# Substitutions in a minibinder against ribosomal protein uL24

The target was large ribosomal subunit protein uL24 from Candidatus Berkelbacteria.

Target sequence: MKLKKNDNIMVISGRDKGKTGLIERVFGDDNKIVIKGVALAKKHVKPSQKNPQGGIIEINQKISASNVMILCPSCGKPSKIAAKITEKGKNRVCKKCGASLEAVK

Starting binder sequence: GGPEEEEEDELLFDPELRAQLRSIFRTSRNLARNAGDPEAAAEFYRNSARAVAEERGLSPRALRYLRRRALRIAASLGPEERRAFLRVLAQ

This is the structural model for those sequences.
């Protein structure tokens, strides 16, 4: 998966379309992510070993990685991620403007 | 340096934190101005700054710096966009 924790992203489809945030967790096997403070859903949980109190809670729902785009810090537009191969390795770049998406180098 | 450099020493102490905060600022500013979406820009800034503050345990000085930068973005917008940006930022 090209997305990483703390990437800047925008939700481009689904219930939370237009919302933005930082990636909290990536689930590469499922092609899913959790976004900090986004896709909060009210869930009716039955009392269980994990949640003995049960009831209605708000949780960060997993979102399909196909429903989000990176927010490029250089151009400010939602974009897909392209790969740029350098002598130092593989870097992620904004497909629209080519700016590096790697945080601190 | 000057007094402003001393005020920012905490942020400069961690170059990765500084780079992350600059990325948040630039992304929000460009989303508000270039993409014309001040509500999304404010939501992004607020949520991202909050997440960083919680993760890193930012000082009150650093929190005031983040607020000043958000207000600078708002000041650069037209009246309707500024109003929308500030409304969401306060949430």
């Amino acid at each position: 998966m090209k997305l990483k924790k703390n990437d800047n992203i925008m939700v481009i489809s689904g219930r939370d379309k237009g919302k933005t945030g930082l990636i909290e967790r990536v689930f590469g096997d499922d092609n899913k992510i959790v976004i900090k403070g986004v896709a909060l859903a009210k869930k009716h949980v039955k009392p269980s070993q994990k949640n003995p109190q049960g009831g209605i809670i708000e949780i960060n729902q997993k979102i399909s990685a196909s429903n989000v785009m990176i927010l490029c810090p250089s151009c400010g537009k939602p974009s897909k991620i392209a790969a740029k191969i350098t002598e130092k390795g593989k870097n992620r770049v904004c497909k629209k403007c080519g700016a590096s998406l790697e945080a601190v180098k | 340096g000057g007094p402003e450099e001393e005020e920012e020493d905490e942020l400069l102490f961690d170059p990765e934190l500084r780079a992350q905060l600059r990325s948040i600022f630039r992304t929000s500013r460009n989303l508000a101005r270039n993409a014309g979406d001040p509500e999304a820009a404010a939501e992004f800034y607020r949520n991202s700054a909050r997440a960083v503050a919680e993760e890193r345990g930012l000082s009150p000085r650093a929190l005031r710096y983040l607020r000043r930068r958000a207000l600078r973005i708002a000041a650069s917008l037209g009246p309707e966009e500024r109003r929308a940006f500030l409304r969401v930022l306060a949430q």

Every structure and binding outcome here came from prediction, and none was measured.

## Round 1

When Arg26→Ile was applied to the binder, predicted binding went down. The arginine, on helix 2, had rested against target Pro73 and hydrogen-bonded to Ser74, whereas the variant could not be placed reliably. An isoleucine side chain cannot make that bond, which may have mattered in this starting arrangement.

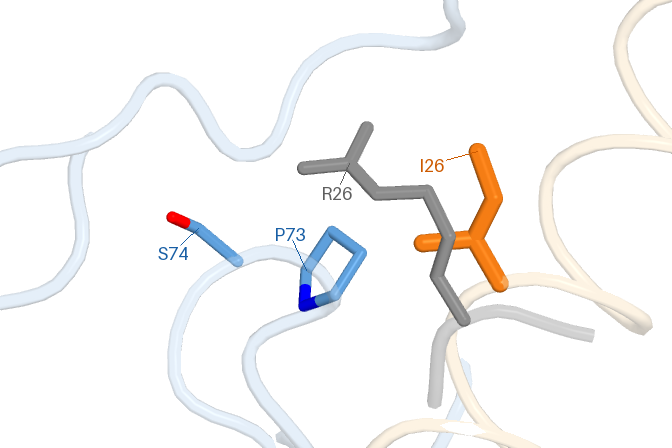
Arg26→Ile, with the old side chain in gray, the new one in orange, and target Pro73 and Ser74 in blue. Dashes in these pictures mark polar contacts in a single prediction; the description keeps to bonds found in a majority of the models.

## Round 2

With Ala35→Trp/Val52→Ile, the binder was predicted to rank below the incumbent, still the starting design. Ala35 on helix 2 had only grazed target Gly76, as Val52 on helix 3 had target Leu22. No convincing complex emerged, perhaps because of the added bulk, though neither substitution was tested alone.

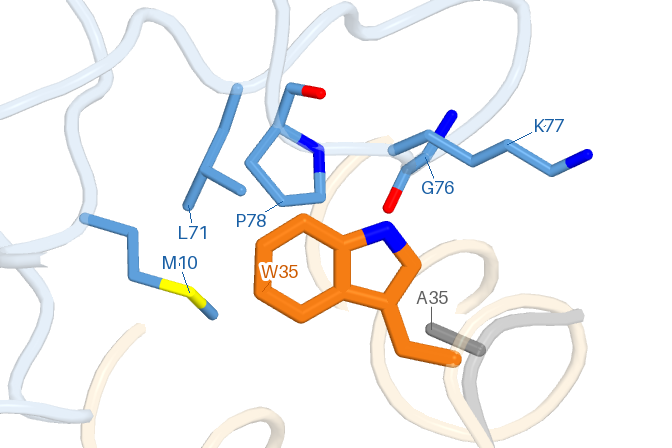
Ala35→Trp, overlaid on the earlier pose, near target Gly76, Lys77 and Pro78.

## Round 3

The binder was changed by Glu55→Gln, and modelled binding was impaired. Glu55, on helix 3, had formed a salt bridge with target Lys36; with glutamine, the binding mode became uncertain. Since the amide keeps roughly the same shape, the missing charge was the likely cause.

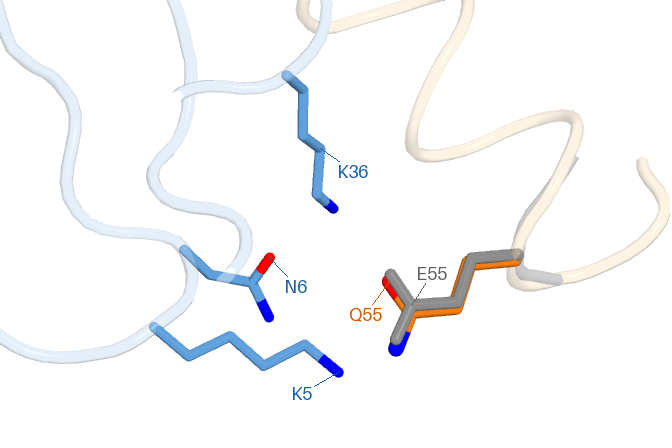
Glu55→Gln, superposed on the earlier pose, with target Lys5, Asn6 and Lys36.

## Round 4

With Gln20→Leu in place, the target was predicted to be engaged better, and this variant became the incumbent. The glutamine on helix 2 had merely brushed target Asn6 and Leu22, while leucine settled against Asn6. A nonpolar side chain of this shape apparently turned a marginal contact into useful packing.

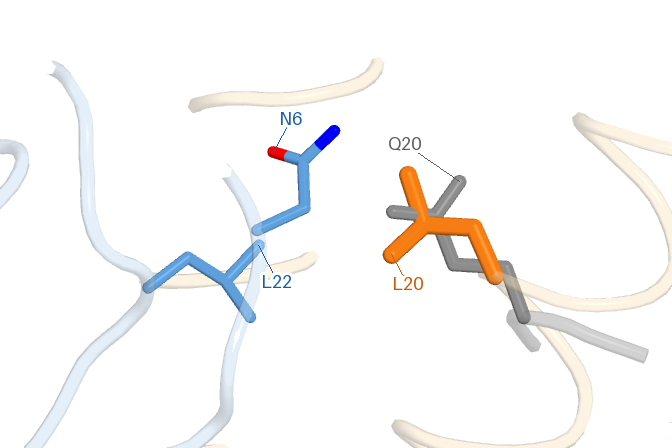
Gln20→Leu beside target Asn6 and Leu22.

## Round 5

As for Thr27→Ala, the binder ended up with far worse predicted binding. Thr27, on helix 2, had hydrogen-bonded to target Asn8 and packed against both Asn8 and Leu71 on the target's strands. Alanine lacks the hydroxyl and the methyl branch, which probably explained why no dependable pose remained.

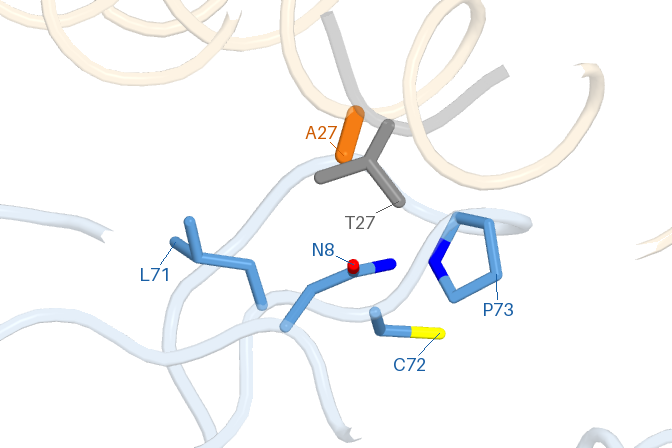
Thr27→Ala with target Asn8, Leu71 and Pro73.

## Round 6

When Asn47→Asp/Ser48→Thr was introduced on helix 3, computed binding fell steeply. Asn47 had hydrogen-bonded to the backbone of target Thr20, and Ser48 had lain against target Leu22; the variant had no clear placement. Aspartate gives up the amide donor and threonine adds a branch, so either could have been responsible.

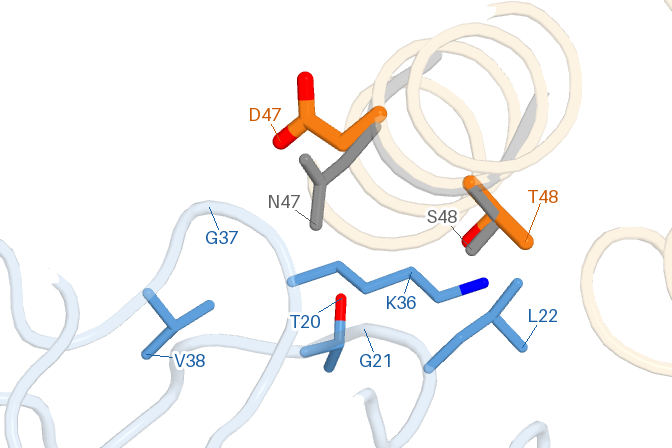
Asn47→Asp/Ser48→Thr, laid onto the earlier pose, near target Thr20, Gly21 and Leu22.

## Round 7

With Ser48→Gly, the predicted binding ranked far below the incumbent's. The side chain that had met target Leu22 was gone, and the complex was poorly defined. Lost packing may have combined with glycine's tendency to loosen a helix.

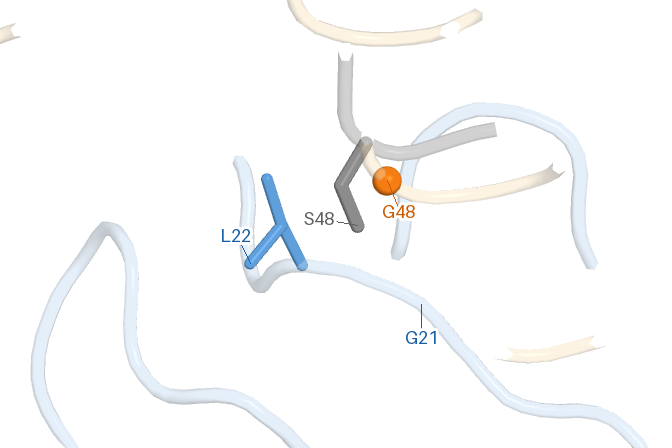
Ser48→Gly opposite target Gly21 and Leu22.

## Round 8

The binder received Leu20→Tyr/Ile24→Val, and a large predicted impairment followed. Along helix 2, Leu20 had contacted target Asn6 and Ile24 target Leu22, but the variant found no trustworthy fit. Tyrosine might have been too large or valine too short; the pairing left that open.

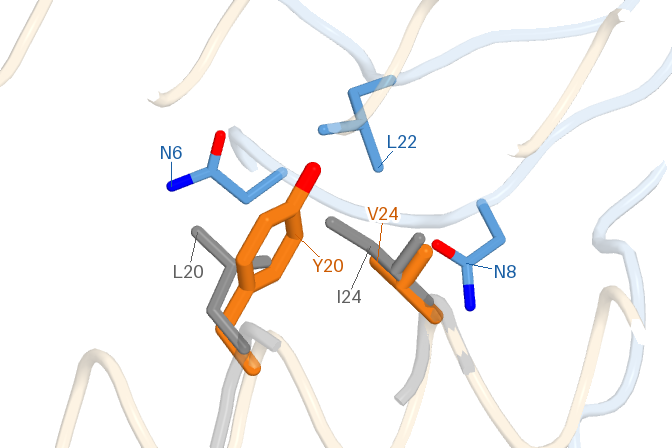
Leu20→Tyr/Ile24→Val, overlaid on the earlier pose, with target Asn6, Asn8 and Leu22.

## Round 9

With Arg26→Leu/Asn30→Asp in place, modelled engagement was far worse than the incumbent's. Both helix 2 residues had held the target loop at Pro73 and Ser74, Asn30 through hydrogen bonds to its backbone. No reliable complex remained. Aspartate would be a poor partner for backbone carbonyls, although its effect was not separated from that of the leucine.

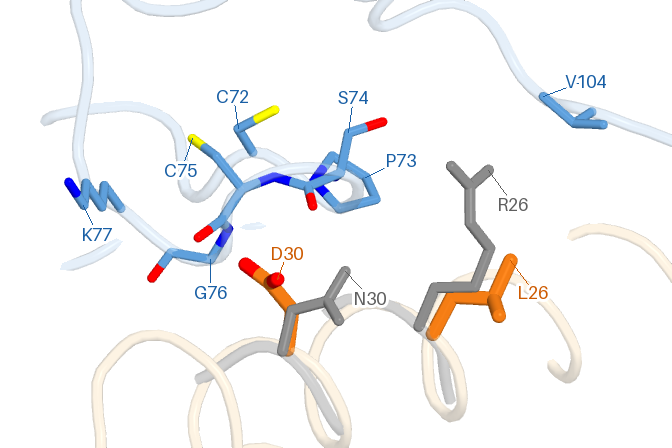
Arg26→Leu/Asn30→Asp, superposed on the earlier pose, near target Pro73, Ser74 and Val104.

## Round 10

As for Thr27→Ile, the binder was predicted to bind far worse. Isoleucine kept the branching but could not reproduce the hydrogen bond to target Asn8, and the pose became uncertain. Together with the alanine result, this suggested that the site beside target Asn8 and Leu71 needed threonine's size, its hydroxyl, or both.

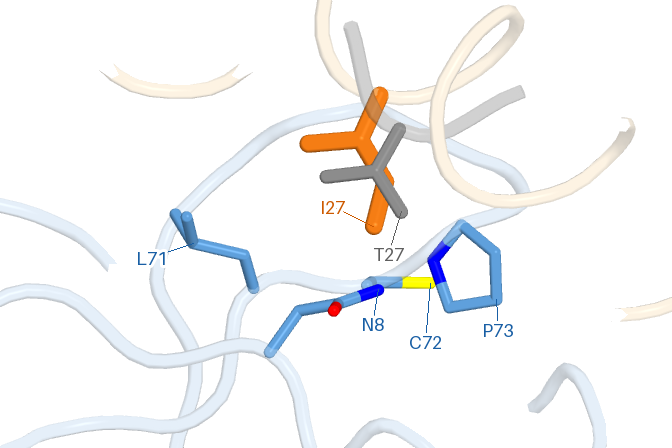
Thr27→Ile beside target Asn8, Leu71 and Pro73.

## Round 11

When Ser23→Ala/Ala35→Ser was applied, expected binding dropped sharply. On helix 2, Ser23 had hydrogen-bonded to target Asn8, while Ala35 had scarcely reached target Gly76. The variant could not be positioned with confidence. The lost hydrogen bond was a plausible cause, but a cost at position 35 could not be excluded.

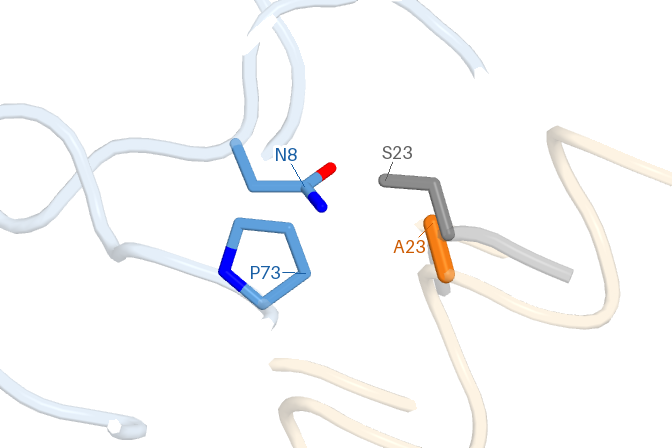
Ser23→Ala with target Asn8 and Pro73.

## Round 12

With Phe44→Leu, the binder ranked far above the incumbent in predicted binding and replaced it, carrying Leu20 along. The phenylalanine on helix 3 had covered target Asn8, Thr20, Gly21, Leu22 and Leu71. Leucine kept Asn8, Thr20 and Gly21 and added a backbone hydrogen bond to Thr20.

Binder Ala40 and Glu43 also gained hydrogen bonds to target Thr20, and binder Thr27 reached target Pro73. Meanwhile, binder Arg26 lost its bond to target Ser74, and binder Glu55 left both its salt bridge with target Lys36 and the like charge of target Glu24. The smaller side chain seemingly let helix 3 reseat against the target strand.

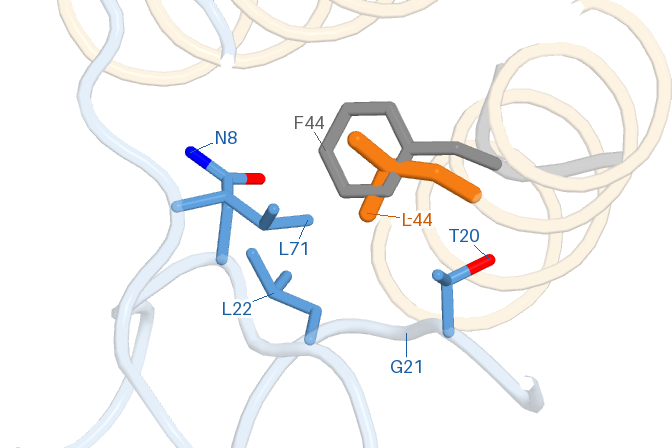
Phe44→Leu among target Asn8, Thr20, Gly21, Leu22 and Leu71.

## Round 13

The new incumbent was changed by Leu31→Gln, and computed binding was severely impaired. Leu31, on helix 2, had lain against target Met10 and Leu71, whereas glutamine retained only Leu71. A polar amide presumably made a poor cover for this hydrophobic patch.

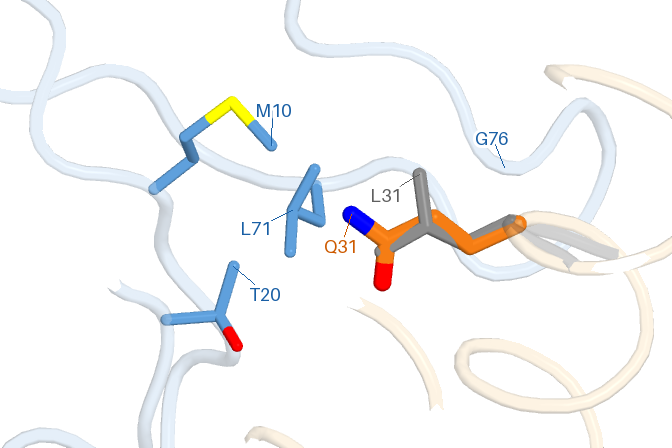
Leu31→Gln near target Met10, Leu71 and Gly76.

## Round 14

With Leu20→Asp in place, the target was predicted to be engaged far less well. Leu20 by now touched target Leu22 as well as Asn6, and the aspartate variant yielded no credible pose. A short, charged side chain was probably unable to replace that packing and costly to strip of water.

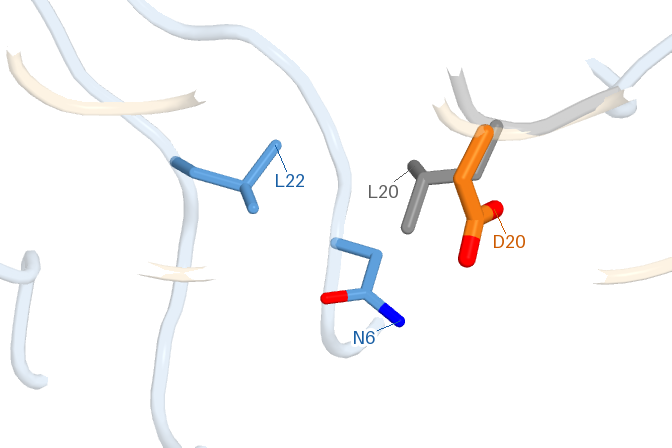
Leu20→Asp beside target Asn6 and Leu22.

## Round 15

As for Glu55→Gln, this time on the Leu20/Leu44 background, modelled binding ended up far worse. Glu55 had switched its salt bridge to target Lys5, and glutamine made no persistent contact. Binder Ala19 also lost target Lys105, and binder Thr27 lost target Pro73. As in round 3, the charge seemed to matter, whichever lysine was the partner.

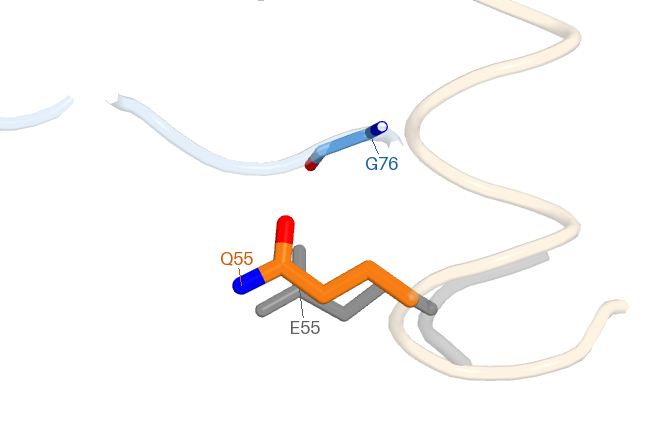
Glu55→Gln, with the old binder laid onto the new pose and target Gly76 drawn.

## Round 16

When Leu20→Ile was applied, predicted binding went down a long way. Isoleucine still met target Asn6 but no longer Leu22, and binder Ala19 parted from target Lys105. Because the two side chains are isomers, the position appeared to select for shape as well as hydrophobicity.

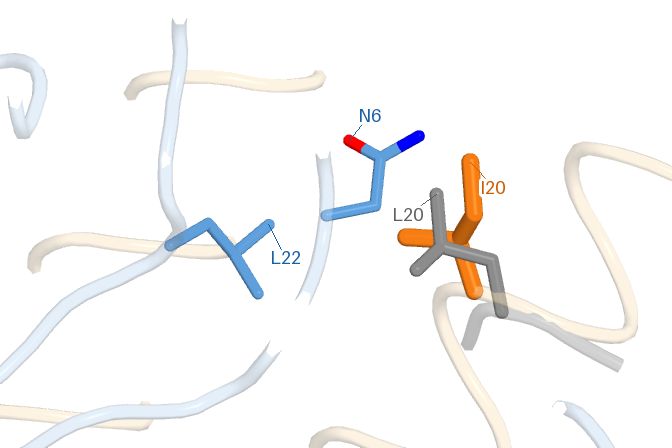
Leu20→Ile with target Asn6 and Leu22.

## Round 17

With Ser23→Lys/Arg26→Leu, the binder was predicted to rank above the incumbent, and both substitutions were kept. Where Ser23 had bonded to target Asn8, the longer lysine hydrogen-bonded to the backbone of target Asn6 and lay against Pro73. Position 26 exchanged target Pro73 for Val104, a natural nonpolar partner for leucine.

Elsewhere, binder Ser48 gained a hydrogen bond to target Asn8 as binder Thr27 lost its own. Binder Glu43 added a bond to target Thr20 and binder Leu44 reached target Leu71, while binder Ala19 and Leu20 released target Lys105 and Leu22, respectively. Neither substitution could be credited alone, but Leu26, also present in round 9, was evidently acceptable in this setting.

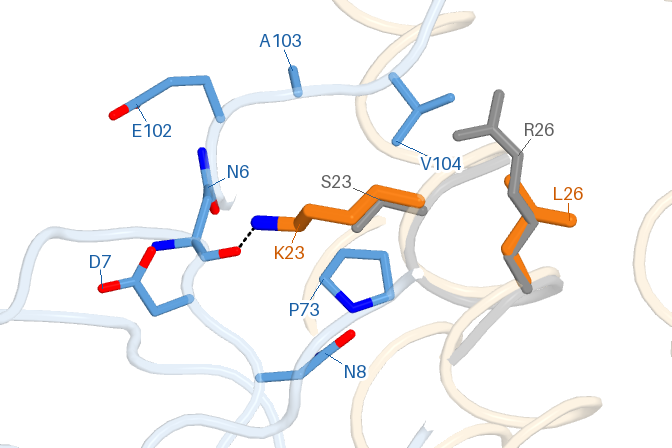
Ser23→Lys/Arg26→Leu with target Asn6, Asn8, Pro73 and Val104.

## Round 18

The binder was altered by Ala19→Leu/Ser48→Thr, and predicted binding suffered heavily. Ala19, on helix 2, had sat against target Ala103, whereas leucine only skimmed Glu102 and Val104. Thr48 kept target Leu22 but lost the bond to Asn8.

Binder Leu26 gained target Pro73, yet binder Ile24, Leu31 and Ala35 came away from target Leu22, Gly76 and Lys77, respectively. This suggested a shift along helix 2, which either substitution might have caused.

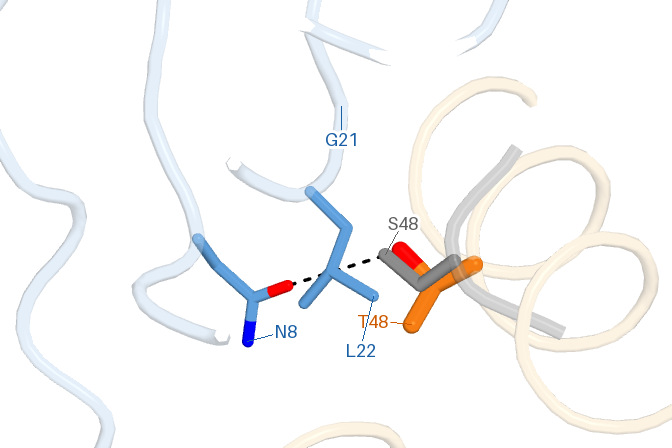
Ser48→Thr near target Asn8, Gly21 and Leu22.

## Round 19

With Ser48→Met in place, computed engagement was far poorer than the incumbent's. Serine had bonded to target Asn8 while fitting against Leu22, and methionine left no well-defined complex. The long side chain probably did not fit, and with glycine also disfavored, the size tolerance here looked narrow.

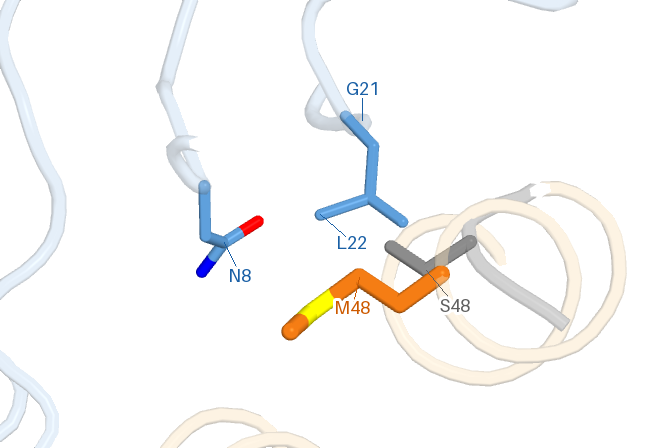
Ser48→Met opposite target Asn8, Gly21 and Leu22.

## The final design and what the target favors

The best design came from round 17 and carried Gln20→Leu/Ser23→Lys/Arg26→Leu/Phe44→Leu. It was predicted to bind far better than the starting design, with a confidently modelled interface.

Final binder sequence: GGPEEEEEDELLFDPELRALLRKIFLTSRNLARNAGDPEAAAELYRNSARAVAEERGLSPRALRYLRRRALRIAASLGPEERRAFLRVLAQ

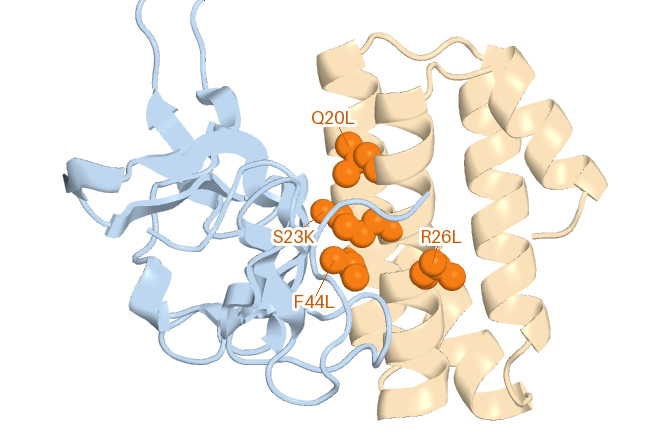
The final complex, with the target in pale blue, the binder in pale orange, and side chains that differ from the start as orange spheres.

On binder helix 2, the predictions favored leucine at 20 against target Asn6, threonine at 27 against target Asn8, Leu71 and Pro73, and leucine at 31, which finished against target Gly76. Lys23 and Leu26 were favored as a pair, reaching the target's Asn6 backbone and Val104. Binder Asn30 held the backbone of target Pro73 and Ser74, although its contribution was never isolated.

On helix 3, they favored leucine over phenylalanine at 44, with nearby binder residues hydrogen-bonding to target Thr20. They also favored a small serine at 48, between target Asn8 and Leu22, and a negative charge at 55 within reach of a target lysine.

The substitutions to avoid, by these predictions, were aspartate or isoleucine at binder position 20, alanine or isoleucine at 27, glutamine at 31 or 55, and glycine or methionine at 48. Threonine at 48 was also suspect, though it was only tried in pairs. Overall, the modelled interface appeared to reward a close match of shape and polarity more than added bulk.